# Mutations of a minibinder against an HMA domain-containing protein

The target was an HMA domain-containing protein from Chloroflexota.

Target sequence: MNRMNSASTSVTLISPDISCEHCQRAIESTLGALQGVERVSVDIAGKSIQLSYDPARISLEQIEKQLDEIGYSIVH

Starting minibinder: SDEDFDELMDRIERDLREFERKAEEEEDKFDRRQVNRIMDEYERLFDEAEEHMRSPEQADRVEDVFLRLRRAAGRARRRIRRRERRRERRRRR

Computed backbone of the complex, before any changes:
Amino acid sequence: MNRMNSASTSVTLISPDISCEHCQRAIESTLGALQGVERVSVDIAGKSIQLSYDPARISLEQIEKQLDEIGYSIVH
Amino acid sequence: SDEDFDELMDRIERDLREFERKAEEEEDKFDRRQVNRIMDEYERLFDEAEEHMRSPEQADRVEDVFLRLRRAAGRARRRIRRRERRRERRRRR
């Protein structure tokens, strides 16, 4: 309930490299292990990643770097 | 069977080590469609291995090898992007 430490940000990222359930599992497990990432949901058909994170603990740049390391580039 | 799982995974890992080495030696001439076809072939092999999978340890092996494959593909795809951008800039100038 205390707002000063609980702000979270939601975004949807697009990666054309997402193709299958193995991709979904790899992304969800890799990002879900990061401190500050709260929700991760991959839509295989839409090639998209819906995520929520606490910007005081992790930045979107850090999240995108983790995705690029496992082969998922993001279209801006 | 467990023997079928192990043989298929051993083959996948051997082929993957060769792909990793080629990506590291900078040589390659892969284009984007070739990398996509390689990834589709590996995904089919992983699906086949999972049909023989019986234990959490086998599942962990599959996930670990899949992540190694994704990292190698990421390196190859980044090189392809860099090469395509350099060619495009030279032709525009």

All structures and binding outcomes described here were predicted by computation, and none was measured.

## 1. E50N and R78K

The first mutant, E50N with R78K, was a poorer predicted binder than the starting design, which remained the baseline. E50, on the binder's second helix, had packed against target H22 and formed a salt bridge with R25. R78, on its third helix, had paired with target D68 and hydrogen-bonded to that residue's backbone. Asparagine removes a charge and lysine offers fewer hydrogen-bond donors, so either could have weakened these contacts, but the mutant could not be placed reliably on the target.

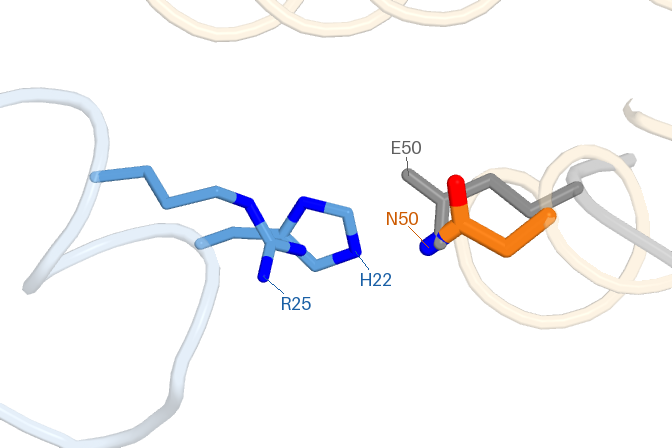
E50N near target H22 and R25, with the old side chain in gray, the new one in orange and target residues in blue. Throughout, dashed lines are the polar contacts of just the one model drawn; the text counts only contacts that most of the models share.

## 2. F46I and R78L

With F46I and R78L, predicted affinity fell sharply. F46, on the binder's second helix, had only grazed target H22, whereas R78 had formed a salt bridge with target D68 that leucine cannot reproduce. No dependable complex emerged, and the effects of the two mutations could not be separated.

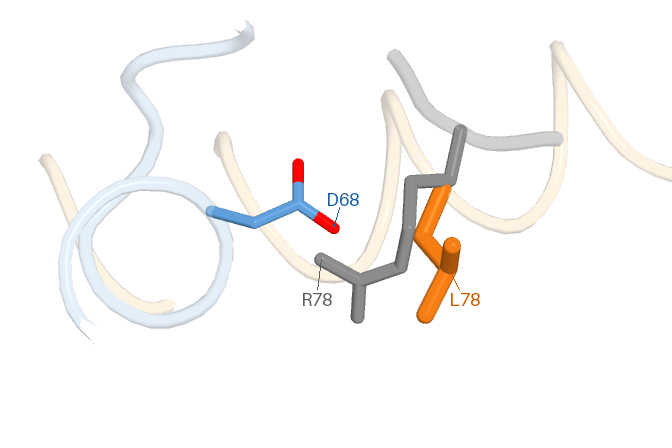
R78L near target D68.

## 3. E50D and R70Y

The mutant carrying E50D and R70Y underperformed in silico. R70, on the binder's third helix, had lain against target I70 and Y72 while hydrogen-bonding to Y72 and the G71 backbone. A rigid tyrosine probably could not imitate this arrangement. Aspartate preserved the charge at binder position 50 with a shorter reach, although the binding mode was too uncertain to show its contacts.

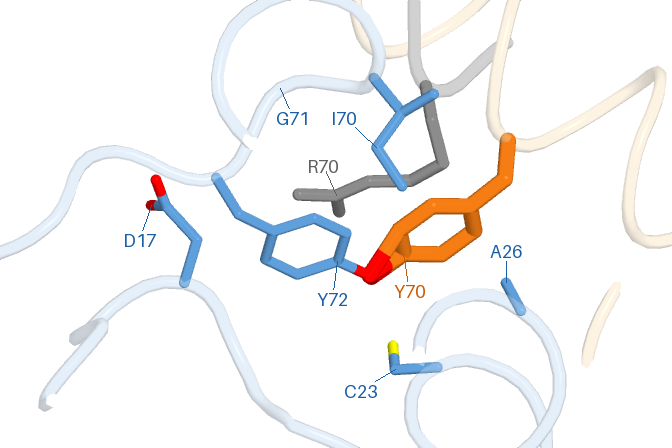
R70Y with target D17, C23, A26, I70, G71 and Y72.

## 4. F66H and R70D

Combining F66H and R70D gave a much poorer predicted binder. F66, on the binder's third helix, had covered H22, C23 and A26 of a target helix, and histidine offered a smaller, more polar ring. Aspartate reversed the charge of binder R70 and removed its hydrogen-bond donors. Both changes plausibly contributed, but no credible placement was obtained.

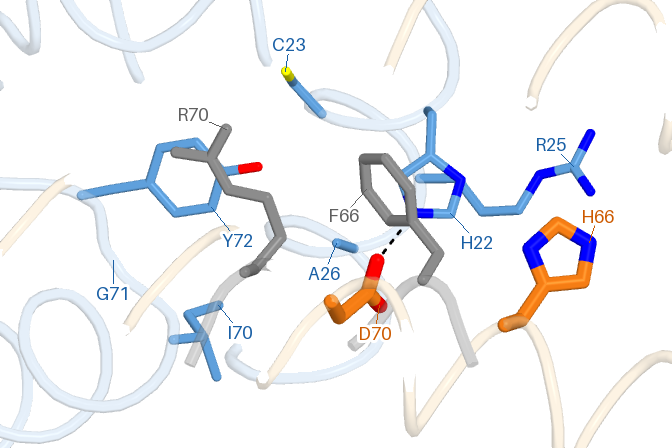
F66H and R70D with target H22, C23, R25, A26, I70, G71 and Y72.

## 5. E50V and R71L

E50V together with R71L was far inferior by the score. Valine could supply no polar contact to target H22 or R25, while leucine shortened a side chain on the binder's third helix that had rested on target I70. Because the modelled complex was unreliable, the responsible mutation was not identified.

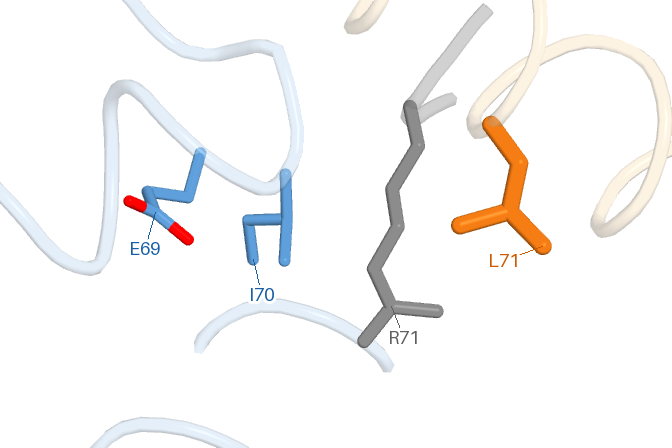
R71L near target E69 and I70.

## 6. R37E and E63L

R37E and E63L raised predicted affinity, and this mutant became the baseline. On the binder's third helix, E63 had scarcely reached target R25, whereas L63 packed against both R25 and A26. Leucine suits the nonpolar surface formed by an alanine and the stem of an arginine, which made it the likelier source of the gain. Binder position 37, on the second helix, had no persistent target contact before or after, though an indirect effect remained possible.

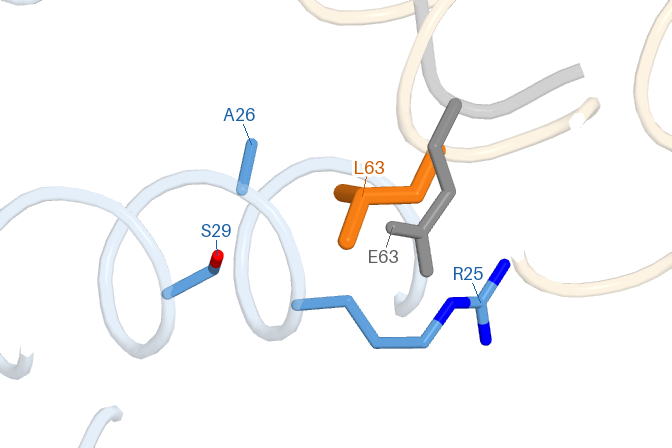
E63L with target R25, A26 and S29.

## 7. F46L and R71A

The F46L and R71A mutant was expected to be a far weaker binder than the new baseline. In that baseline, binder F46 packed against target H22, and binder R71 lightly brushed target E69 and I70. Both replacements were smaller and may have removed support from the edges of the interface, but the prediction settled on no trustworthy arrangement.

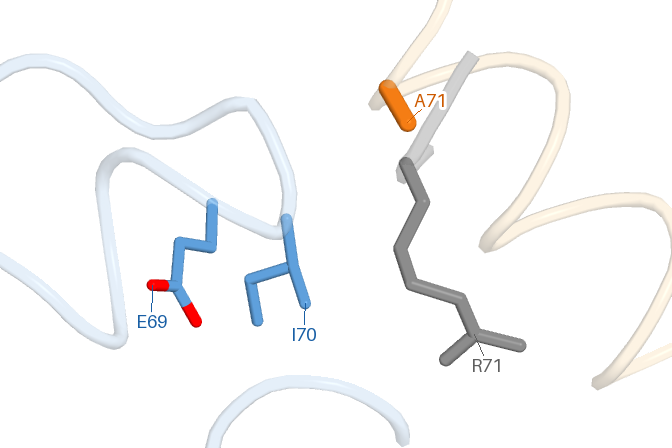
R71A near target E69 and I70.

## 8. L67I and G74A

L67I with G74A, both on the binder's third helix, outperformed the baseline in silico and was carried forward. Binder I67 retained leucine's packing on target A26 but not on I70, and binder A74, like the glycine, only skimmed target D68, E69 and G71. Elsewhere, binder E43 lost its hydrogen bond to target S19 and its packing on C20, and binder R77 lost its salt bridge with target D17. The contacts therefore did not explain the gain. Alanine favors helices more than glycine does and may have steadied the binder.

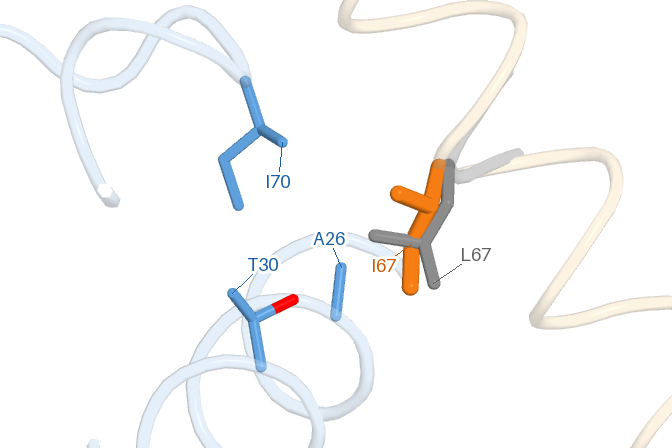
L67I with target A26, T30 and I70.

## 9. E50D and F66M

Predicted affinity dropped steeply with E50D and F66M. Binder D50 kept the glutamate's hydrogen bond to target H22 and salt bridge with R25. Binder M66, however, packed only on target H22, giving up C23 and A26. Binder L63 also left target A26, and binder R70 lost its hydrogen bond to the target G71 backbone. This pattern suggested that flexible methionine could not seat the helix as the broad phenylalanine ring had.

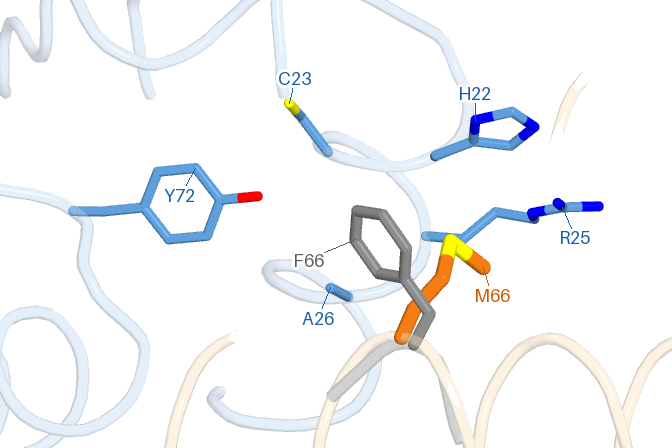
F66M with target H22, C23, R25, A26 and Y72.

## 10. E50Y and L63Y

The double tyrosine mutant, E50Y and L63Y, underperformed by a wide margin in silico. It replaced the binder's acidic partner for target H22 and R25, along with the leucine lying on target R25 and A26. Bulky rings may have crowded this stretch of target helix, although no reliable complex was available to confirm it.

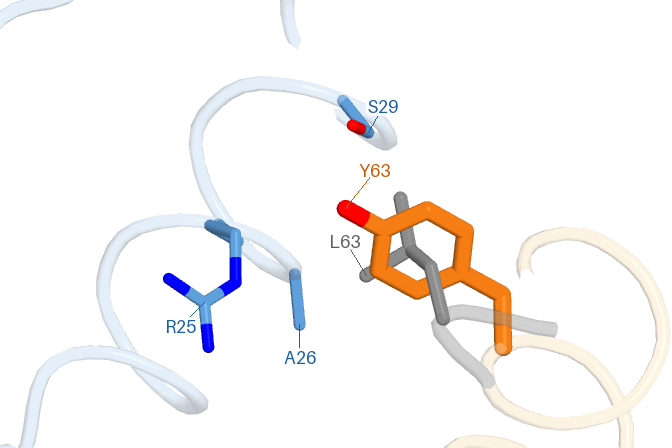
L63Y with target R25, A26 and S29.

## 11. L63Y and R70K

L63Y paired with R70K was likewise a much poorer predicted binder. In the baseline, binder R70 hydrogen-bonded to the backbones of target I70 and G71, as well as to Y72. Lysine kept the charge but lacked the flat guanidinium group that can reach several partners at once. With the docking uncertain and tyrosine again displacing binder L63, neither mutation could be blamed alone.

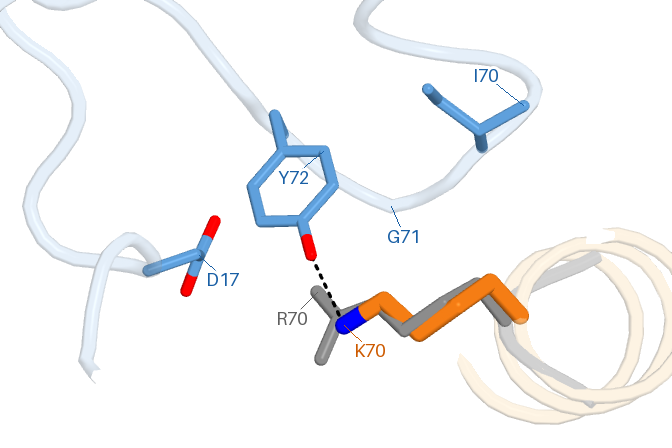
R70K with target D17, I70, G71 and Y72.

## 12. F66Y and I67F

Introducing F66Y and I67F greatly lowered predicted affinity. Both binder positions had packed against target A26, with F66 also covering H22 and C23. An added hydroxyl and a new aromatic ring may have overfilled this close-fitting patch, but the mutant's position on the target remained unresolved.

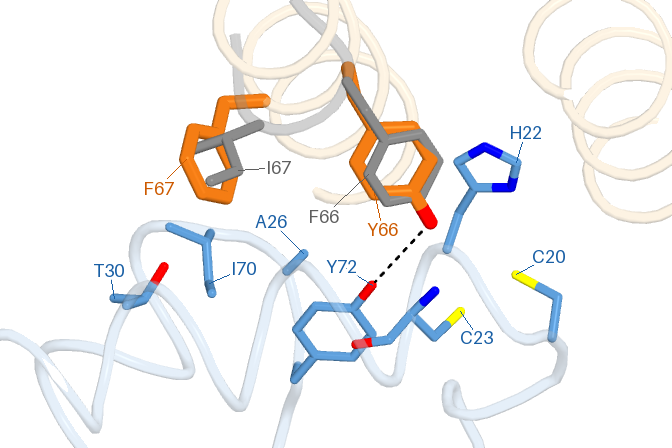
F66Y and I67F with target C20, H22, C23, A26, T30, I70 and Y72.

## 13. E43K and F66L

By the score, E43K with F66L was markedly inferior. Binder position 43, on the second helix, stayed peripheral, exchanging slight contact with target C20 for slight contact with S19 and H22. Binder L66 held target H22 and A26 but missed C23, while binder L63 and R71 lost their packing on target A26 and I70, respectively. The resemblance to the F66M mutant pointed to loss of the phenylalanine as the likelier cause.

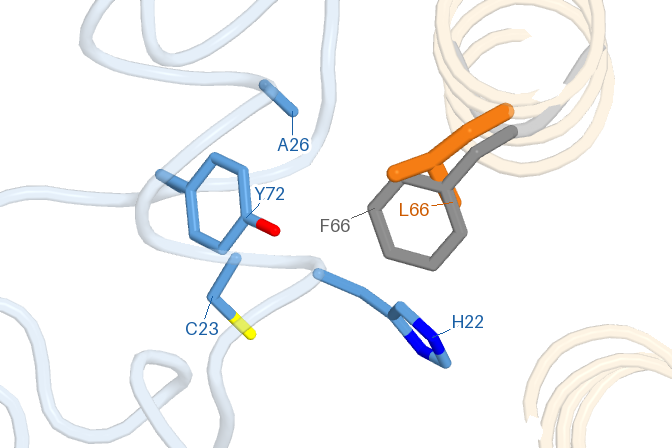
F66L with target H22, C23, A26 and Y72.

## 14. E43M and R93Q

The mutant with E43M and R93Q was expected to be a stronger binder and replaced the baseline. Binder M43 grazed target H22 where the glutamate had grazed C20, and the binder's terminal residue 93 made no lasting target contact in either form. Binder D47 even lost its hydrogen bond to target H22. These contacts offered no clear reason for the improvement.

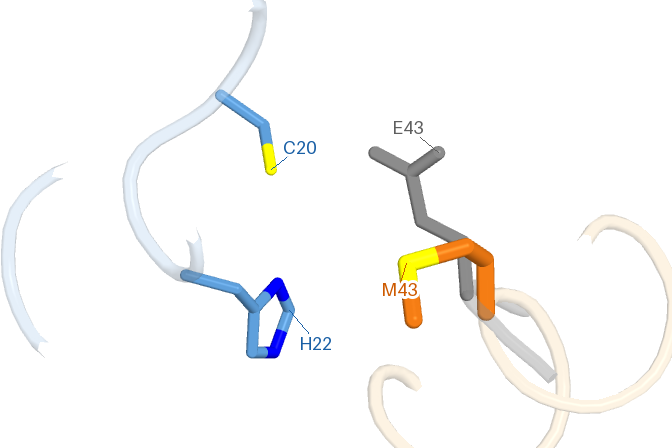
E43M near target C20 and H22.

## 15. R70N and A74L

R70N and A74L produced a large fall in predicted affinity. Binder N70 still packed on target Y72 but lost all the arginine's hydrogen bonds and its packing on target I70. Binder L74 now pressed against target G71. Further contacts appeared, with binder I67 on target I70, binder R71 on target E69, and a salt bridge from binder R78 to target D68. These apparently could not compensate for the lost arginine network, though the bulkier leucine may also have shifted the helix.

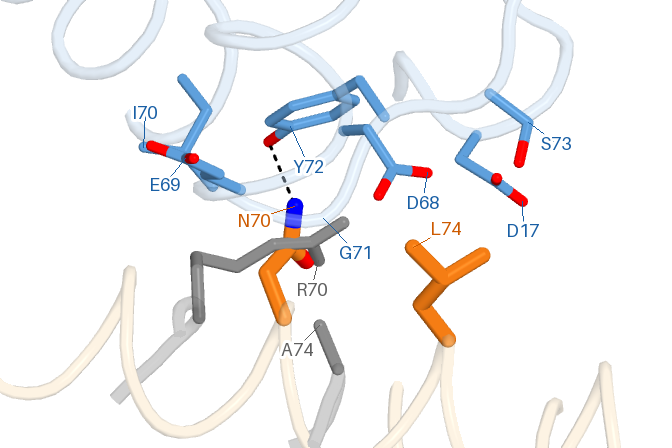
R70N and A74L with target D17, D68, E69, I70, G71, Y72 and S73.

## 16. E50D and A76H

E50D combined with A76H was superior by the score and was retained. Binder D50 kept the hydrogen bond to target H22 but lost the packing on it and the salt bridge with R25. Binder position 76, on the third helix, had no stable target contact as either residue, so the contacts left the gain unexplained. Aspartate was at least tolerated here, suggesting that the earlier E50D mutants had suffered mainly from R70Y and F66M.

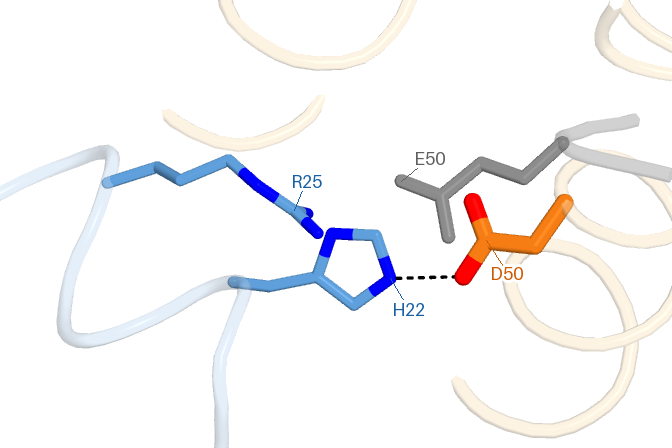
E50D near target H22 and R25.

## What the predictions favored

The best design carried R37E, E43M, E50D, E63L, L67I, G74A, A76H and R93Q. It was a far better predicted binder than the starting design, and its interface was modelled with confidence.

Final minibinder: SDEDFDELMDRIERDLREFERKAEEEEDKFDRRQVNEIMDEYMRLFDEADEHMRSPEQADRVLDVFIRLRRAAARHRRRIRRRERRRERRRRQ

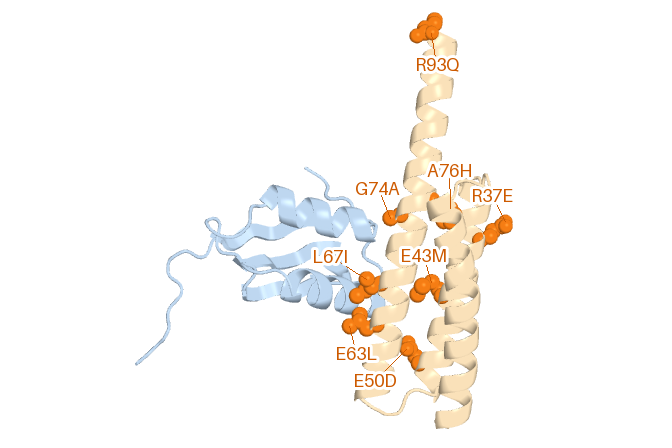
The whole final complex, with the target in pale blue, the binder in pale orange and side chains that differ from the start as orange spheres.

The predictions favored an interface carried mainly by the binder's third helix. Phenylalanine at binder position 66 covered target H22, C23 and A26, flanked by medium-sized aliphatic residues, L63 on target R25 and A26, and I67 on A26. Arginine at binder position 70 packed on target I70 and Y72 and hydrogen-bonded to Y72 and the I70 and G71 backbones, while binder R71 added packing on target I70. From the second helix, an acidic residue at binder position 50 hydrogen-bonded to target H22, and its salt bridge with R25 appeared dispensable.

The predictions disfavored every mutant that replaced binder F66 or R70, even conservatively. They also argued against aromatic residues at binder positions 63 and 67, uncharged residues at 50, smaller ones at 46 and 71, and leucine at 74. Since all mutations were made in pairs, each of these preferences remained an inference.